# Reworking a minibinder against a gammaproteobacterial sulfate transporter

The starting design was a 79-residue minibinder that laid helices 3 and 4 across a mostly helical surface of a sulfate transporter from Gammaproteobacteria. All structures and outcomes here were computed, not measured.

Target sequence, possibly a single domain: MSAQVTRGEQGVIALAGQLNFDSAMDVRKQLQQNLADTQGDITLDLSGVEHSNSVGLALILLVARIVSERGDQLRVVSMPAGLESIARVCELDDWLTTLAA

Starting binder: MKKELREVLKEVLKKTDDPDVKVEEIKSLAKKISELLDSESKAAKEHVRAIEVLLDNEDGKISKPELKFIKSLAKEGLQ

Computed backbone of the complex, before any changes:
């Protein structure tokens, strides 16, 4: 088990560990549970992410959809360089930048 | 790449360009891809899992960035 979702204060949700084929669906479930337990704008903290790939970008997209559908704002902090590179390949780098501020 | 997997990826591309596409259609295609991937590379399996993350939901909604993401991953898998 190489990835965890934890909840902080003031709308912070933190990801840690390896975001990959094996951890993806567990992390997804934890994110959905933690988002359901929060209200308002969300800060997704990726400082604990050690490795990520296309699974990591998918998880960010999922969180963005959930937060947007409830009418709130998503901010992403400490974006790993690997995720920025994947976003560029998918032509989502501009979209991702709107979240990083 | 197996011929069957290539055909499913082509169908994903077609469906992601369809403005009337239902999430259940893309989810069904992603499941077929997962079943065909037992001998494929780790990177290919991770791309399919990433699509599954977005489509394993009950509300049937998918955002434009999510469609763009799915389309890009399917294109990468074909070539």

Binder helix 3 ran from target F21 and N53 toward R28 and L62. On helix 4, binder F69 sat among target S54, L57, A58, L61, C90 and L92, while binder E66 paired with target R65. Each trial edited the best design so far, the parent, and swaps were kept only where stated.

## Trial 1: E46Q/V53Y

On helix 3, E46 touched target F21 and N53, and V53 lay against target R28 and A58. With E46Q/V53Y in place, predicted binding was far weaker than for the parent. No reliable pose emerged. Tyrosine may have been too bulky for valine's site, though neither swap was isolated.

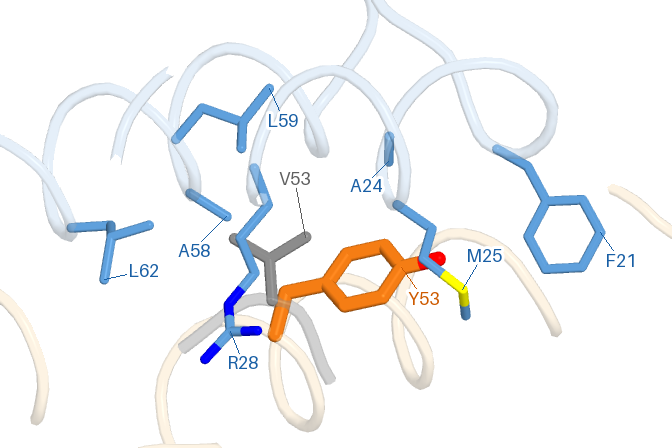
V53Y near target M25, R28 and A58, with the old side chain gray, the new one orange and target residues blue. These views use one predicted model apiece and draw its polar contacts as dashes; some don't hold up in repeat predictions, and the text doesn't count them.

## Trial 2: K45E/N57D

K45 on helix 3 rested on target F21, and loop residue N57 grazed target R28 and R65. Computed affinity following K45E/N57D turned out about unchanged. E45 still met target F21, suggesting that charge mattered little there. D57 formed a salt bridge with target R28, without net benefit.

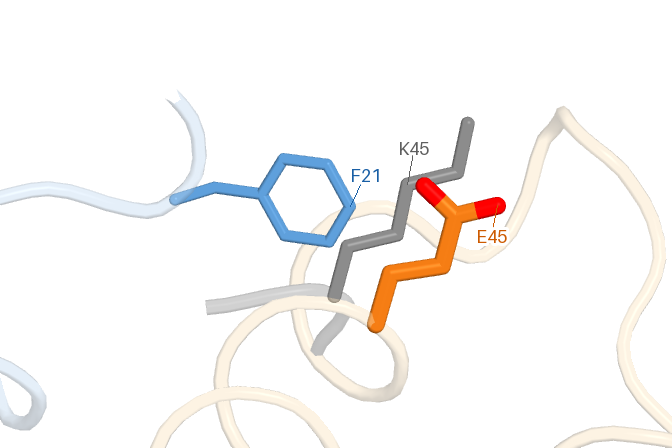
K45E beside target F21.

## Trial 3: E46N/N57D

E46 leaned on target F21 and hydrogen-bonded to N53, while binder N57 made only glancing contacts. Introducing E46N/N57D increased predicted affinity, and both swaps were kept. N46 retained the bond and settled against target N53, leaving F21. D57 only grazed target R28, so the shorter, neutral residue at 46 may have helped, although it was not tested alone.

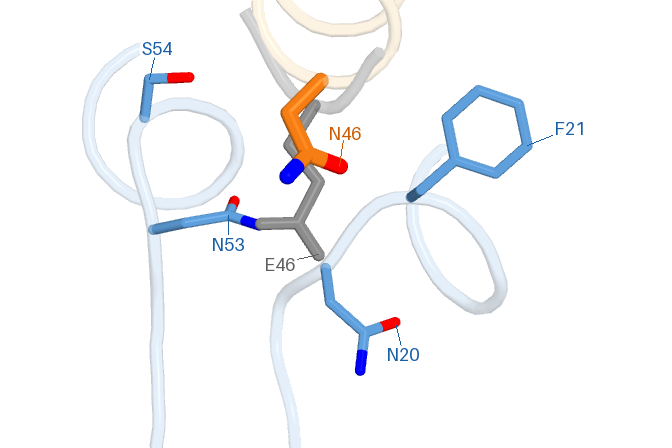
E46N with target N20, F21, N53 and S54.

## Trial 4: R49W/D56N

On helix 3, R49 covered target F21, A24, M25 and V55, and D56 formed a salt bridge with target R28. With R49W/D56N in place, modelled binding was weaker than for the parent. W49 kept most contacts, but neutral N56 gave up the bridge and binder N46 left target N53. Either loss could have contributed.

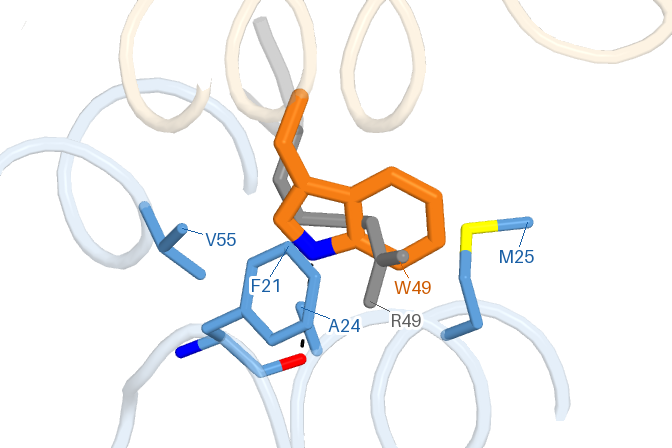
R49W with target F21, A24, M25 and V55.

## Trial 5: E66Y/F69I

On helix 4, E66 paired with target R65, and F69 filled the pocket around target L57 and L61. Predicted affinity following E66Y/F69I turned out far lower. The binder could not be placed reliably, plausibly because a charge pair and a pocket-filling ring were removed together.

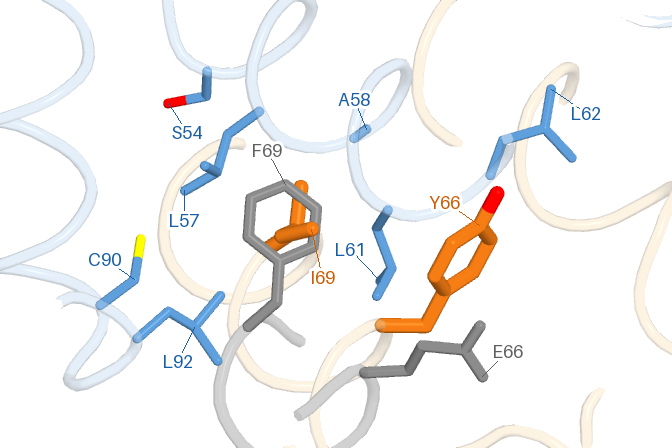
E66Y/F69I with target L57, L61, C90 and L92.

## Trial 6: R49Q/E66R

R49 hydrogen-bonded to the backbone of target F21, and E66 met target L61 and R65. Introducing R49Q/E66R sharply decreased computed affinity. There was no trustworthy complex to inspect, but an arginine facing target R65 could have turned attraction into repulsion.

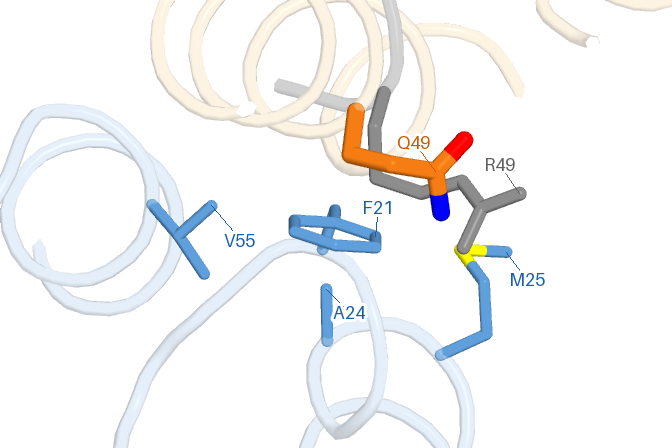
R49Q near target F21, A24, M25 and V55.

## Trial 7: K10E/D59E

Neither K10 on helix 1 nor D59 in the loop held steady contact with the target. With K10E/D59E in place, predicted binding was stronger than for the parent, and both swaps were kept. E10 still made no steady contact and E59 only brushed target R65, so the contacts did not explain the gain.

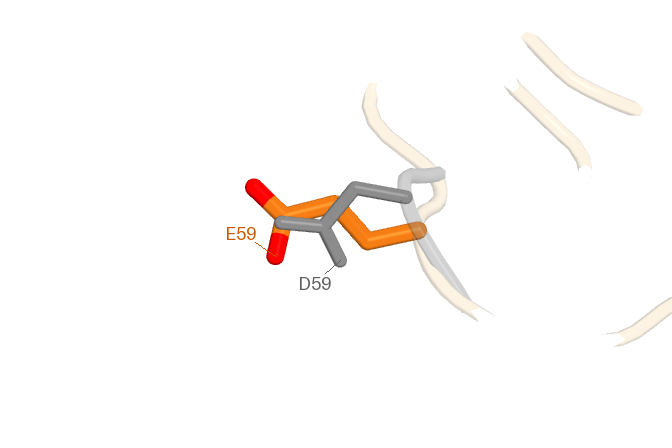
D59E, with no target residue close enough to draw.

## Trial 8: A50S/D56K

On helix 3, A50 sat against target S54 and V55, while D56 met target M25 and R28. Modelled affinity following A50S/D56K turned out higher, and this became the parent. S50 hydrogen-bonded to the target S54 side chain and the backbone of S54 and V55. K56 lay against target R28 without a salt bridge. The small hydroxyl's new bonds may have outweighed that loss.

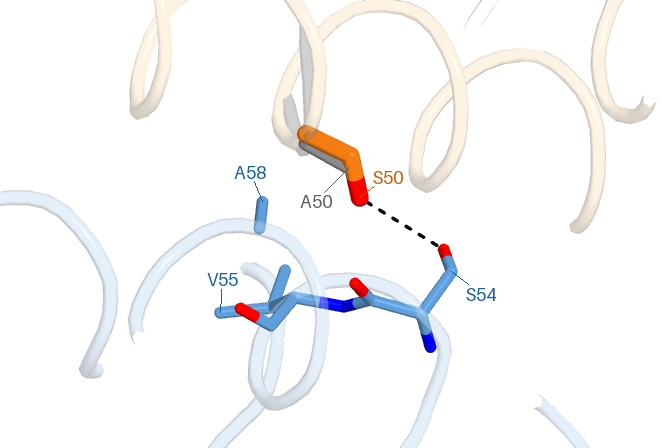
A50S with target S54, V55 and A58.

## Trial 9: L54F/K56E

Late in helix 3, L54 touched target L61 and L62, and K56 touched target R28. Introducing L54F/K56E greatly decreased predicted affinity. Both new residues reached more of the target, but binder V53 lost its packing against target M25 and R28. The larger ring may have displaced its neighbour.

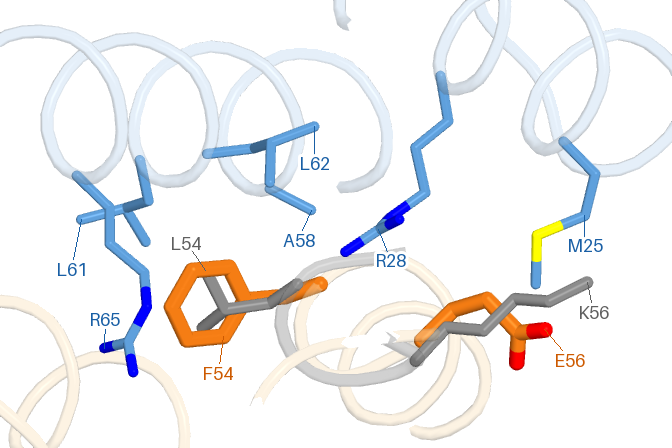
L54F/K56E with target M25, R28, L61 and L62.

## Trial 10: R49Y/I62L

R49 covered target F21, A24 and M25, and loop residue I62 grazed target R65. With R49Y/I62L in place, computed binding was about the same as for the parent. Y49 lost the backbone bond to target F21 but reached V55, perhaps an even trade. L62 remained peripheral.

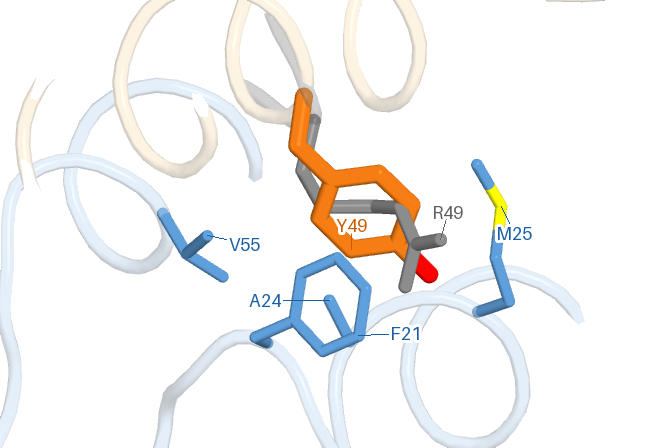
R49Y with target F21, A24, M25 and V55.

## Trial 11: N46Q/F69Y

N46 hydrogen-bonded to target N53, and F69 occupied the largely nonpolar pocket. Predicted affinity following N46Q/F69Y turned out far lower. Q46 kept its bond. Y69 bonded to the backbone of target S54 and left C90, while binder S50 lost its bonds to target S54. The added hydroxyl may have disrupted that network.

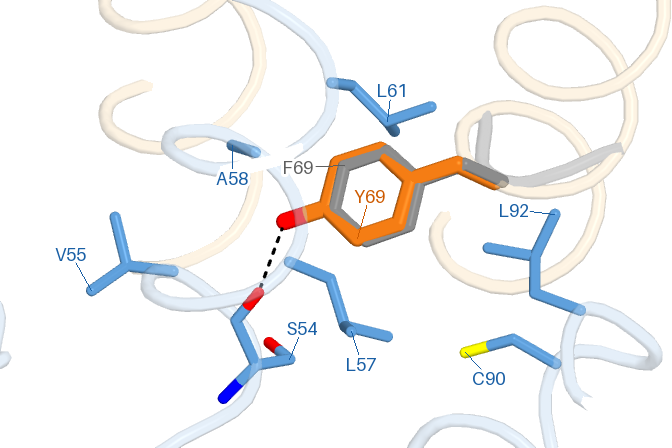
F69Y among target S54, L57, L61, C90 and L92.

## Trial 12: E52L/S72A

E52 on helix 3 skimmed target M25 and R28. S72 on helix 4 touched target C90 and hydrogen-bonded to the V89 backbone. Introducing E52L/S72A decreased modelled affinity. L52 stayed marginal, and A72 still touched target C90 but lacked the bonding hydroxyl, a likely cost.

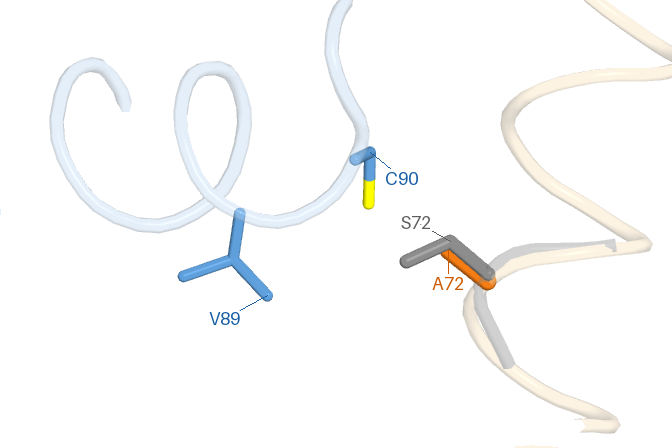
S72A beside target V89 and C90.

## Trial 13: E52D/L73V

E52 barely reached target M25 and R28, and L73 on helix 4 grazed target S54. With E52D/L73V in place, predicted binding was far weaker than for the parent. V73 lost touch and binder N46 lost its bond to target N53, which hardly explained so large a drop. Aspartate and valine favor helices less than the residues they replaced, so the binder's shape may have suffered.

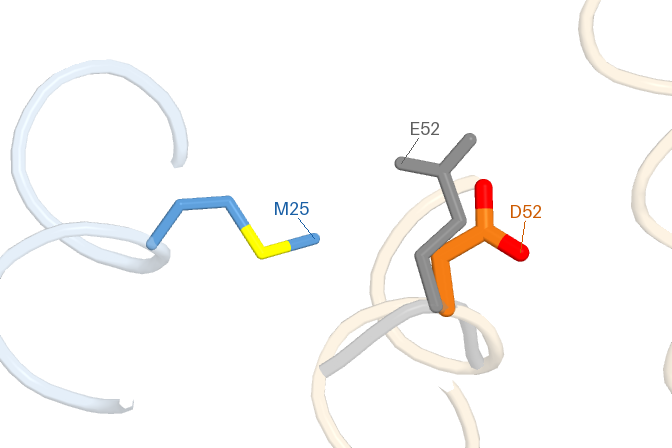
E52D near target M25.

## Trial 14: K61Y/P65W

The backbone of loop residue K61 hydrogen-bonded to target R65, and P65 on helix 4 rested on target W95. Computed affinity following K61Y/P65W turned out far lower. Y61 lost the bond, while W65 touched target L92 and W95. Tryptophan may have crowded a site suited to compact proline.

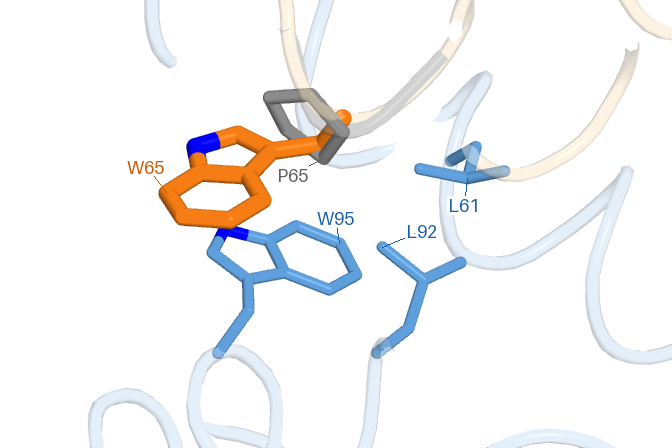
P65W with target L61, L92 and W95.

## Trial 15: L55F/E66Y

L55 on helix 3 brushed target R65, the salt-bridge partner of binder E66. Introducing L55F/E66Y sharply decreased predicted affinity. F55 made no steady contact. Y66 bonded to the backbone of target L61 but could not pair charges with R65, and binder S50 lost its bonds to the target backbone. Those polar losses probably mattered.

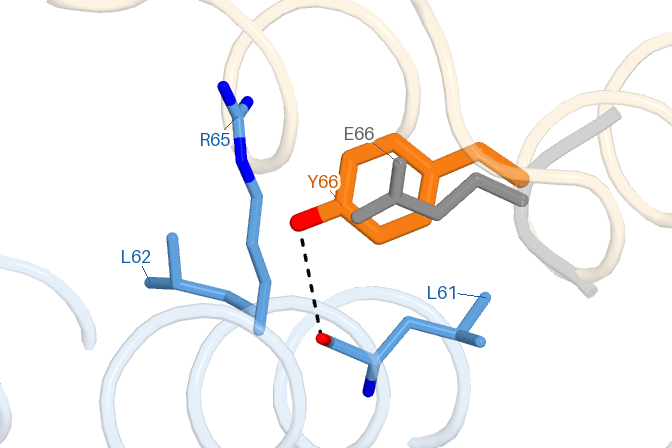
E66Y with target L61, L62 and R65.

## Trial 16: R49A/D57N

R49 spanned target F21, A24 and M25, while D57 now paired with target R28 and hydrogen-bonded to Q32. With R49A/D57N in place, modelled binding was about the same as for the parent. A49 touched only target F21, and N57 grazed target R28. Binder K42 and N46 gained contacts with target F21, possibly compensating.

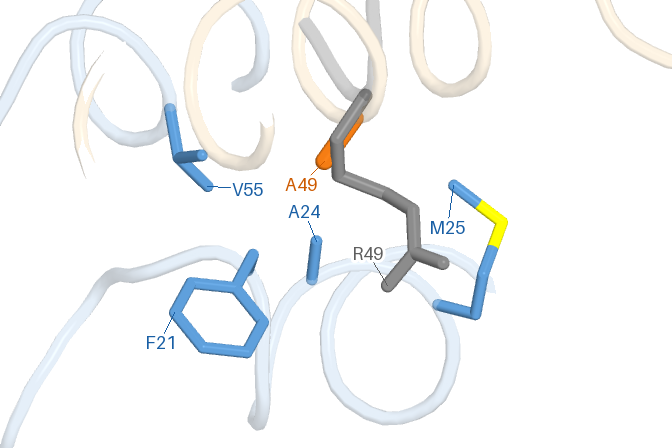
R49A with target F21, A24, M25 and V55.

## Trial 17: E59R/F69H

E59 skimmed target R65 from the loop, and F69 filled the pocket. Predicted affinity following E59R/F69H turned out far lower. R59 held no steady contact. Like tyrosine, H69 bonded to the backbone of target S54 and lost C90, again suggesting that a polar ring suited this pocket poorly.

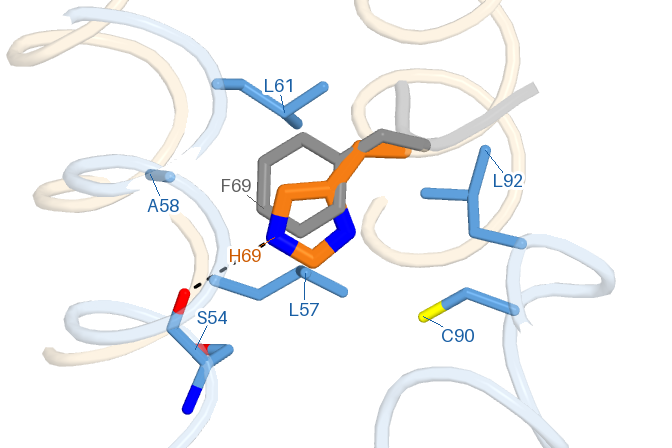
F69H among target S54, L57, L61, C90 and L92.

## Trial 18: R49M/E58F

R49 bonded to the backbone of target F21, and loop residue E58 formed a salt bridge with target R65. Introducing R49M/E58F decreased computed affinity. M49 kept the packing without the bond, and F58 lay against target L62 and R65. Since tyrosine and alanine had been tolerated at 49 without that bond, the lost salt bridge seemed the likelier cause.

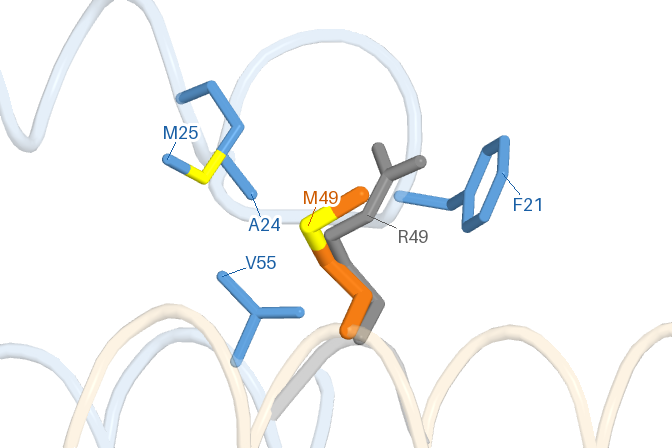
R49M with target F21, A24, M25 and V55.

## Trial 19: I62Y/S72W

I62 grazed target R65, and S72 bonded to the backbone of target V89. With I62Y/S72W in place, predicted binding was far weaker than for the parent. Y62 stayed peripheral. W72 touched target I86, V89 and C90 without the hydrogen bond, and binder K56 and D57 lost contacts with target R28, suggesting that the bulk shifted the binder.

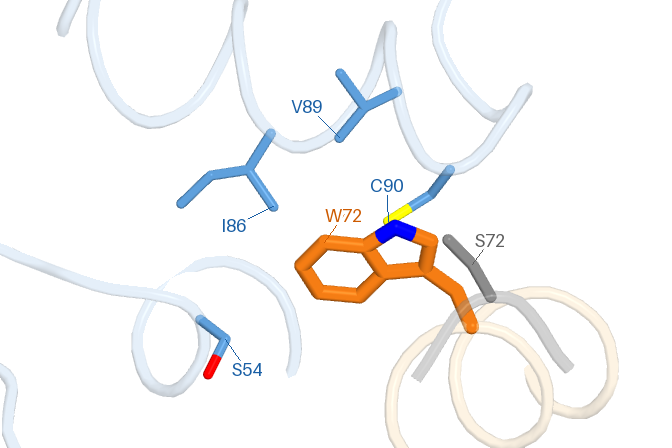
S72W with target S54, I86, V89 and C90.

## The resulting design

The best design came from trial 8 and carried K10E/E46N/A50S/D56K/N57D/D59E. It was predicted to bind far better than the start, with a confidently modelled interface.

Final binder: MKKELREVLEEVLKKTDDPDVKVEEIKSLAKKISELLDSESKAAKNHVRSIEVLLKDEEGKISKPELKFIKSLAKEGLQ

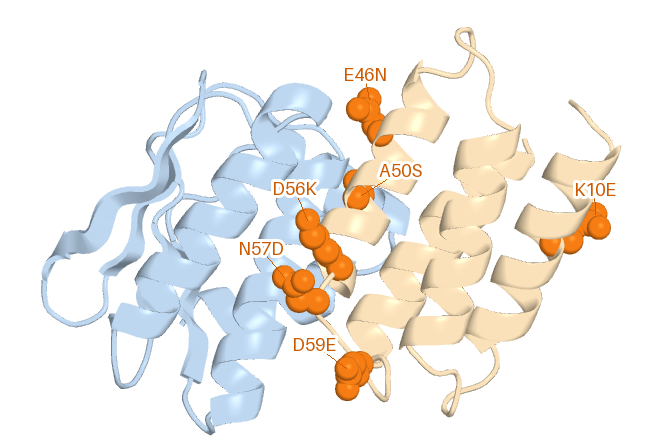
The final complex, with the target pale blue, the binder pale orange and side chains that differ from the start as orange spheres.

## What this target wants from a binder

Because swaps came in pairs, preferences at single positions remained inferences. The predictions favored a closely fitted nonpolar core: phenylalanine at binder 69 among target L57, L61, C90 and L92, modest aliphatic residues at binder 53 and 54, and proline at binder 65 against target W95.

Around that core they favored short hydrogen-bonding side chains, with binder N46 facing target N53, binder S50 facing target S54 and V55, and binder S72 facing the target V89 backbone. Acidic residues at binder 58 and 66 suited target R65. Binder positions 45, 49 and 57 appeared more forgiving.

The predictions argued against large aromatics at binder 53, 54, 65 and 72, polar rings or a smaller side chain at 69, losing the negative charge at 66, and weaker helix formers at 52 and 73. Extra contacts from a bigger side chain generally failed to make up for the packing and hydrogen bonds lost elsewhere.